# Fitting a nanobody to a halobacterial DUF433 protein

This site on a DUF433 domain-containing protein from Halobacteria poses a mixed chemical problem. Its helices and connecting loop place charged groups beside nonpolar side chains and exposed backbone, so a binder must cover the greasy parts while compensating polar groups for the water they lose.

Target: MATQQYRIVSAEDSDIHEEPHIEGSRVTVRDVHGRVEQRGLAPERVAERYNLDIANVYEALAYYHNNPEEMRRVEKRHDRAAAEARERSSLTPPES

Starting nanobody: QVQLQESGGGLVQPGGSLRLSCAASGFTFSSSLIYWVRQAPEKGLEWVSTIIAAINKEYYKDSVKGRFTVSRDNAKNTLYLQMNSLKPEDAAQYYCAALVFSGYYGTFYRGQGTQVTVSS

This is the structural model for those sequences.
Amino acid sequence: MATQQYRIVSAEDSDIHEEPHIEGSRVTVRDVHGRVEQRGLAPERVAERYNLDIANVYEALAYYHNNPEEMRRVEKRHDRAAAEARERSSLTPPES
Amino acid sequence: QVQLQESGGGLVQPGGSLRLSCAASGFTFSSSLIYWVRQAPEKGLEWVSTIIAAINKEYYKDSVKGRFTVSRDNAKNTLYLQMNSLKPEDAAQYYCAALVFSGYYGTFYRGQGTQVTVSS
Repeated sequence: MATQQYRIVSAEDSDIHEEPHIEGSRVTVRDVHGRVEQRGLAPERVAERYNLDIANVYEALAYYHNNPEEMRRVEKRHDRAAAEARERSSLTPPES
Repeated sequence: QVQLQESGGGLVQPGGSLRLSCAASGFTFSSSLIYWVRQAPEKGLEWVSTIIAAINKEYYKDSVKGRFTVSRDNAKNTLYLQMNSLKPEDAAQYYCAALVFSGYYGTFYRGQGTQVTVSS
């Protein structure tokens, strides 16, 4: 059986919103970390849901922990985008 | 029943060394994400290290990289954190924690912690 590489494309090299992601997939490192470590979904279920090898999931988790500054920048970008979306939607007054 | 118990904390001088232990029972490390975290009086919980046992890899906060090393004894179901070249800023309550998967979701567990004090 050939040795299989489970690579992560860095944010610098990424065509997916400058986010690190699993090579050959549009699943990002942030997606995997959020499902497993934020929501507690088992790594096997994440692999099943995204049609990935389990090794892909663990390499994404490893990448997240090995690249904290890159991941912090990614998270900030998402937070800013969410805040901008809320501002646009706030043109309708809230019910009292 | 899942349990985590830390030990090995104490008082050391700057530049000294300590080895912390995290004894686990009720689960196997190989199916878990394991963490070392610490808490100093004026700070919240601070991540120190992550251990991904399934792929036998360990990751460290930059400020401890090269000074701290994790190792495992699978027969004793115990993790170790070897802390060398300790600095005053390393003083904290140290916890080991685990995200233990059983079925579809995991449950987070944390030990009671062990105190590391660095002073002359």

All structures and outcomes here are computed predictions, untested by experiment. Numbering is sequential along each chain and follows no antibody scheme.

Initially, the binder's CDR1 loop meets target E37, CDR2 lies along the target helix from Y58 to N66, and CDR3 pairs with the backbone of target G40 and A42. Each variant is compared with the baseline, the best design so far.

## 1. Position 35

The swap is Y to W at position 35, where the CDR1 tyrosine rests against target E37 and hydrogen-bonds to it. Checked in silico, it looks like a downgrade and is dropped. No reliable pose emerges; the larger indole probably cannot reproduce the hydroxyl's bond.

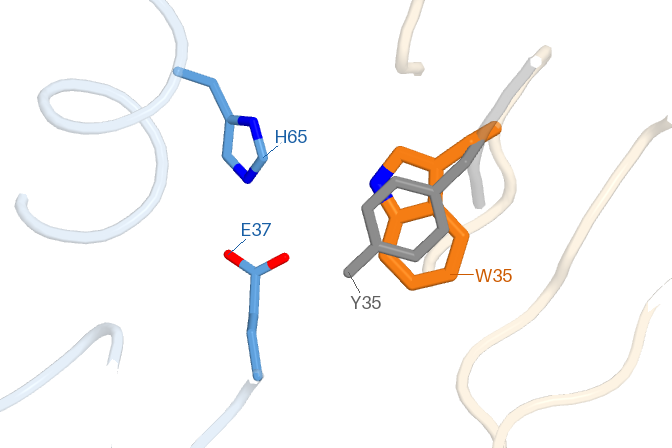
Y to W at position 35, overlaid on the earlier pose, with the old side chain gray, the new orange, and target E37 and H65 blue. Dashes in these pictures mark polar contacts in a single prediction; only those that persist from model to model count as bonds in the text.

## 2. Position 99

L to K at position 99 replaces a CDR3 leucine lying against target E37. This is a predicted loss for binding, so leucine stays. The complex has no dependable pose, suggesting that a nearby acid is not enough to accommodate lysine here.

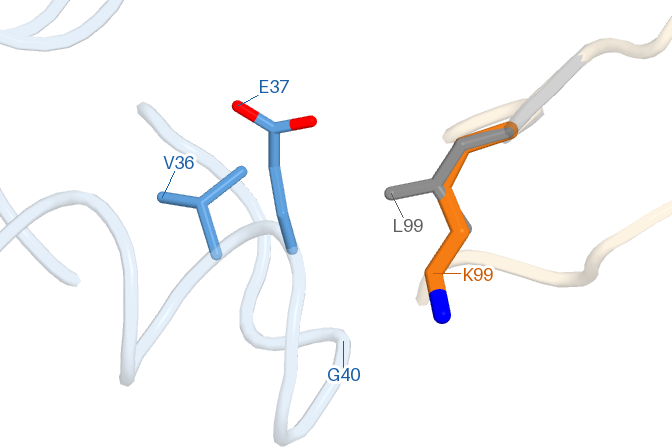
L to K at position 99, overlaid on the earlier pose beside target V36, E37 and G40.

## 3. Position 57

K to R at position 57 alters a CDR2 residue with no steady partner. Predicted binding improves, and R57 joins the baseline. It forms a salt bridge with target E59. Since the charge is unchanged, arginine's reach and broad guanidinium group likely make the difference.

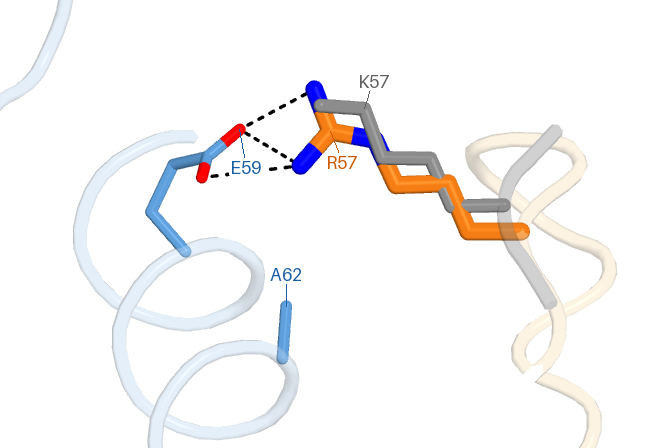
K to R at position 57, with target E59 and A62.

## 4. Positions 99, 104, 105 and 108

This variant combines L to N at position 99, Y to D at positions 104 and 105, and F to M at position 108. Binder L99 grazes target V36 and E37, Y104 engages target L41, A42, R45 and R49, Y105 covers target G40 and L41, and F108 has no steady contact.

The variant is predicted to associate far less readily than the baseline and is discarded. Its pose is uncertain. Stripping so much nonpolar surface from CDR3 may be responsible, but no single swap can be blamed.

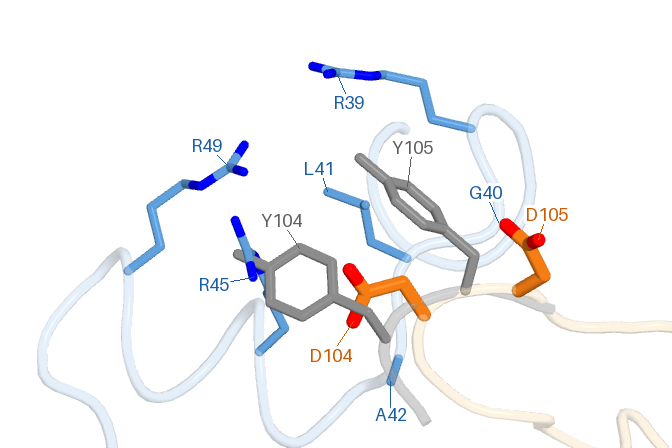
Y to D at positions 104 and 105, with target R39 to A42, R45 and R49.

## 5. Positions 50, 59 and 105

The swaps are T to V at position 50, Y to D at position 59 and Y to R at position 105. Binder T50 hydrogen-bonds to target H65, Y59 lies on target A62, H65 and N66, and Y105 covers target G40 and L41.

In silico, the set looks like a large downgrade and is rejected. No convincing pose remains, perhaps because aromatic packing disappears from two loops at once.

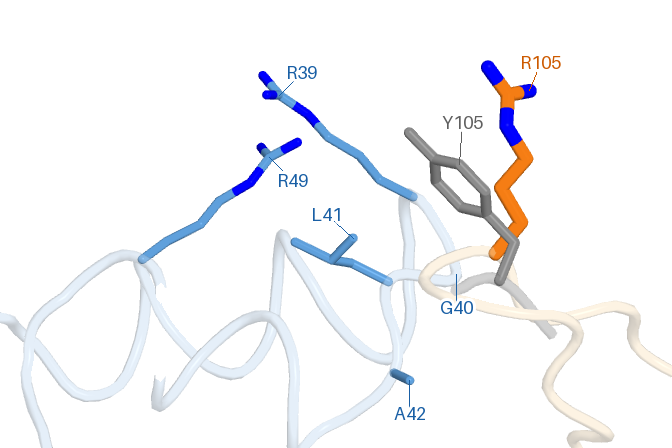
Y to R at position 105, overlaid on the earlier pose near target R39 to A42 and R49.

## 6. Positions 52, 99 and 104

Here I to V at position 52 accompanies L to M at position 99 and Y to D at position 104. Binder I52 touches target Y58, L61 and A62, while L99 grazes target V36 and E37. Binder Y104 lies against target L41, R45 and R49, hydrogen-bonding to R49 and the A42 backbone.

The combination is a computed gain for binding, and all three swaps are kept. V52 touches only target Y58, M99 packs against target E37 and G40, and D104 retains the backbone bond while forming a salt bridge with target R45. Elsewhere, binder W47 and Y60 reach target N66 and binder Y59 reaches target Y58, while binder L33 and T50 release target E37 and H65, respectively. The new charge pair plausibly helps, although this variant does not isolate it.

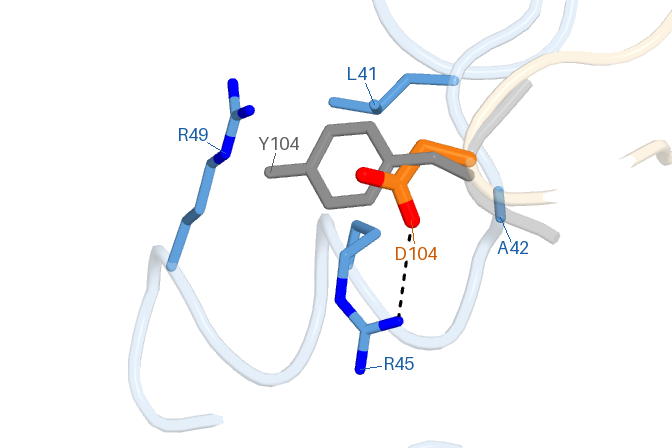
Y to D at position 104, with target L41, A42, R45 and R49.

## 7. Position 108

F to M at position 108 changes a CDR3 residue without a steady target contact. Modelled binding holds, and the baseline keeps phenylalanine. Methionine finds no partner either, which probably explains the indifference.

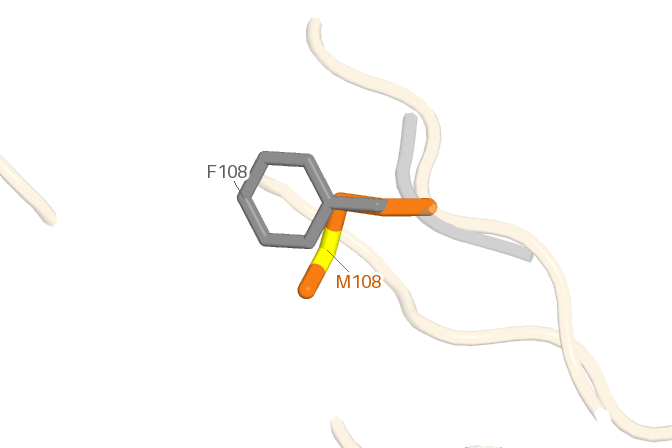
F to M at position 108, with no target residue close enough to draw.

## 8. Position 104

D to Y at position 104 replaces the aspartate that pairs with target R45 and the A42 backbone. The variant is expected to associate far less readily, so D104 stays. Tyrosine preserves the backbone bond and R45 packing, and binder D62 gains a hydrogen bond to target N66, but the salt bridge is gone. This isolated swap suggests that a small acid suits the arginine's surroundings better than a ring does.

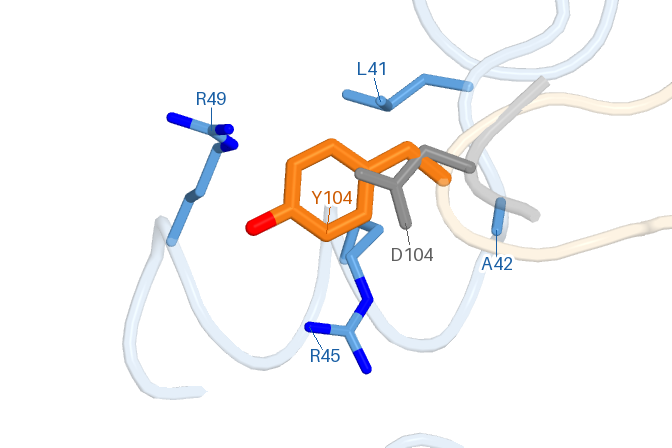
D to Y at position 104, with target L41, A42, R45 and R49.

## 9. Position 35

Y to L at position 35 removes the phenol bonded to target E37. Checked computationally, it looks like a severe downgrade and is dropped. No trustworthy pose is found. With tryptophan also unfavorable, the position appears to need tyrosine's particular combination of ring and hydroxyl.

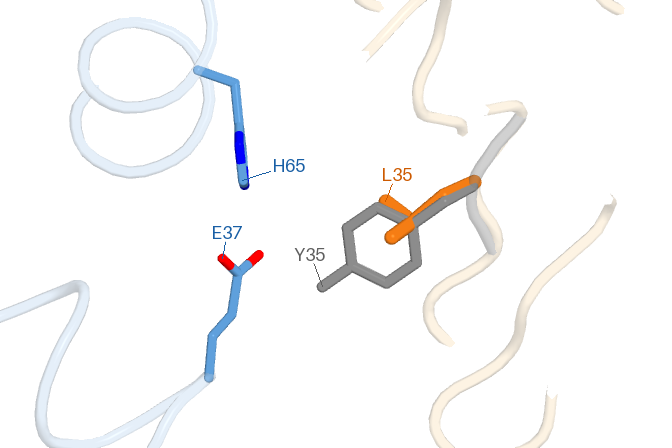
Y to L at position 35, overlaid on the earlier pose beside target E37 and H65.

## 10. Positions 52, 99 and 104

The swaps are V to N at position 52, M to R at position 99 and D to T at position 104. The old residues contact, in order, target Y58, target E37 and G40, and target A42 and R45.

Together they are a large predicted loss, and none is kept. Without a settled pose the cause is uncertain, though replacing two nonpolar contacts and removing a salt bridge could each contribute.

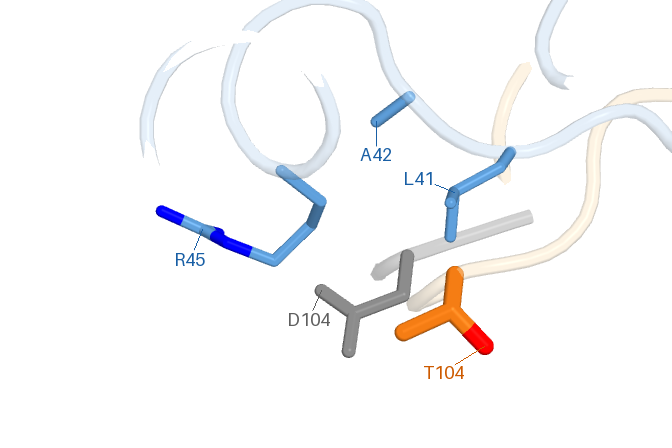
D to T at position 104, overlaid on the earlier pose beside target L41, A42 and R45.

## 11. Positions 52, 57, 99 and 101

This variant carries V to I at position 52, R to E at position 57, M to R at position 99 and F to Y at position 101. Binder V52 touches target Y58, and R57 now only brushes target Y6, A55 and E59. Binder M99 meets target E37 and G40, and F101 covers target A42 and P43.

Predicted binding worsens sharply, leaving the baseline unchanged. I52 and Y101 keep their predecessors' partners, while R99 touches target G40 and bonds to the E37 backbone. However, E57 sits near target E59, and binder Y59 loses target Y58. Repulsion between the acids is a plausible but unisolated cause.

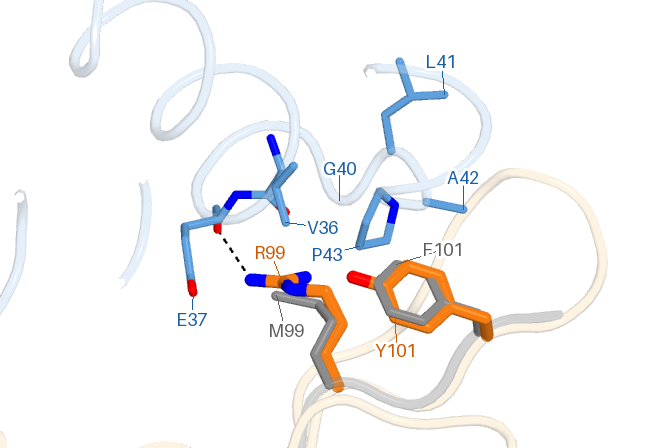
F to Y at position 101 and M to R at position 99, with target V36, E37 and G40 to P43.

## 12. Position 105

Y to T at position 105 shortens a side chain resting on target L41. The variant is predicted to associate less readily, so tyrosine remains. Threonine merely skims target G40 and seems too short to cover the leucine.

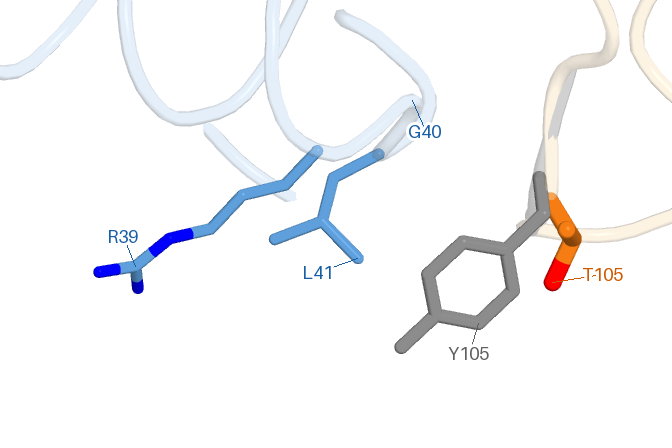
Y to T at position 105, with target R39, G40 and L41.

## 13. Position 33

L to I at position 33 reshapes a CDR1 residue now touching target Y58. In silico it looks like an upgrade, and I33 is carried forward. It retains Y58 and adds target P43. The two side chains are isomers, so the benefit probably comes from where the branch sits.

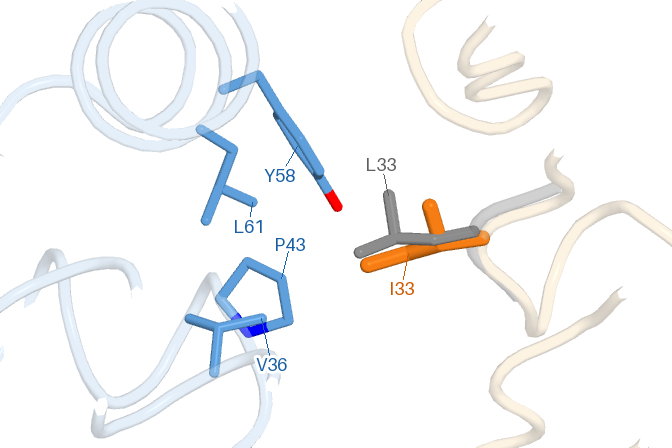
L to I at position 33, with target V36, P43, Y58 and L61.

## 14. Positions 29, 34, 53 and 54

The swaps are F to L at position 29, I to L at position 34, A to P at position 53 and A to K at position 54. None of these CDR1 and CDR2 residues steadily touches the target in the baseline.

The set is a predicted gain for binding and is adopted whole. Only K54 makes a contact, a salt bridge with target E44. That is the most visible explanation, but the others might help by shaping the loops.

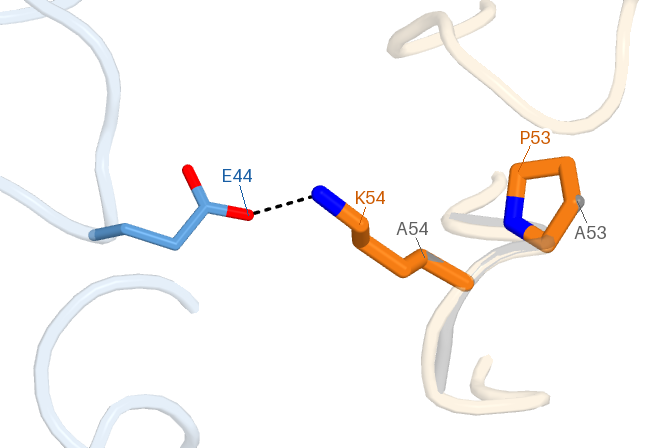
A to K at position 54 and A to P at position 53, with target E44.

## 15. Position 108

F to M at position 108 recurs, with the ring now lying against target E37. Computed binding holds, and F108 stays. Methionine gives up the contact, which therefore seems to contribute little.

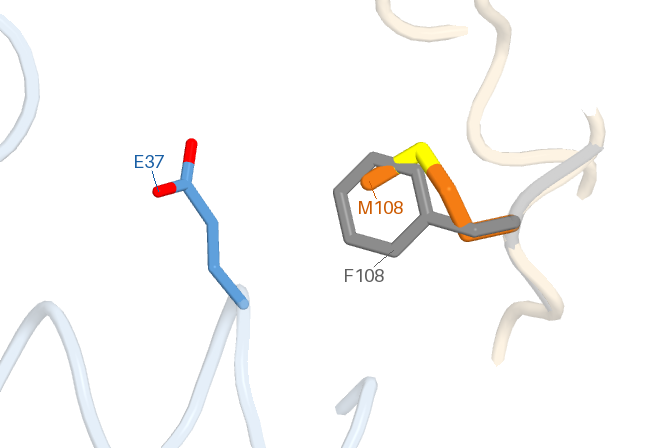
F to M at position 108, with target E37.

## 16. Positions 33, 52 and 104

I to M at position 33 comes with V to I at position 52 and D to Y at position 104. Binder I33 touches target P43 and Y58, and V52 shares Y58. Binder D104 bonds to the target's A42 backbone and lies against R45, here without a clear salt bridge.

The variant is predicted to associate far less readily and is rejected. M33 only grazes target V36, E37 and L61, whereas I52 and Y104 keep the existing contacts. Lost packing at 33 may matter, as may the tyrosine that was costly alone, but their shares cannot be separated.

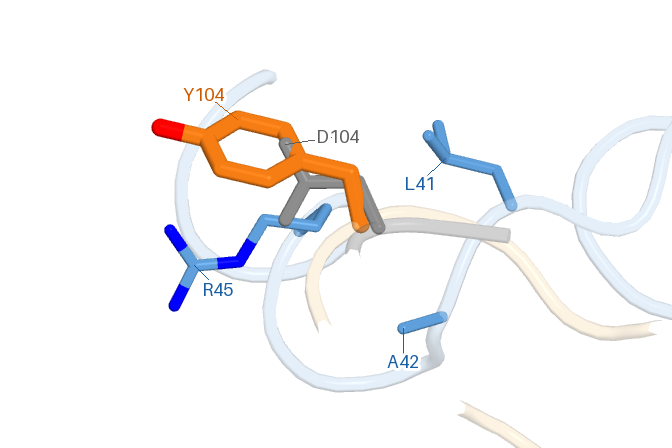
D to Y at position 104, with target L41, A42 and R45.

## What this target wants from a binder

The best design is variant 14, which inherits the swaps of variants 3, 6 and 13. It has a confidently modelled interface and is predicted to bind far better than the start.

Final nanobody: QVQLQESGGGLVQPGGSLRLSCAASGFTLSSSILYWVRQAPEKGLEWVSTIVPKINREYYKDSVKGRFTVSRDNAKNTLYLQMNSLKPEDAAQYYCAAMVFSGDYGTFYRGQGTQVTVSS

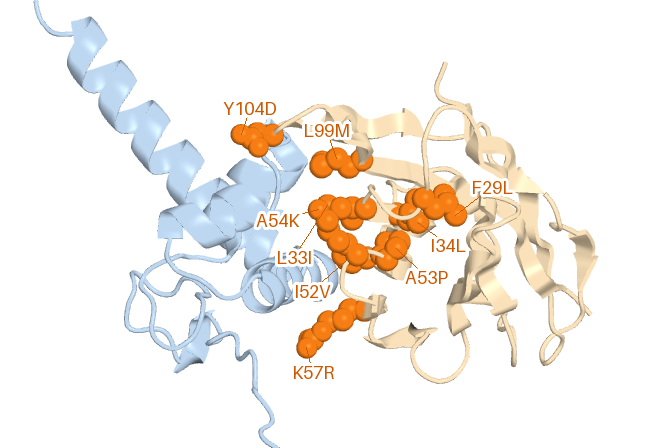
The final complex, with the target pale blue, the binder pale orange and side chains that differ from the start as orange spheres.

The predictions favor nonpolar packing flanked by complementary charges. Binder I33, V52, I55 and Y59 gather around target Y58, with isoleucine preferred to leucine at 33. Binder M99, F101 and a large ring at 105 cover target G40 to P43, while binder residues 104 and 106 pair with that stretch's backbone. Binder Y35 supplies a hydroxyl to target E37, and framework W47, Y60 and D62 meet target N66.

The favored charges are arginine at 57 for target E59, aspartate at 104 near target R45 and, less certainly, lysine at 54 for target E44. Position 108 tolerates either phenylalanine or methionine. The predictions disfavor tryptophan or leucine at 35, lysine at 99, tyrosine at 104 and threonine at 105. Evidence from combined swaps also cautions against an acid at 57 and other polar residues at 99.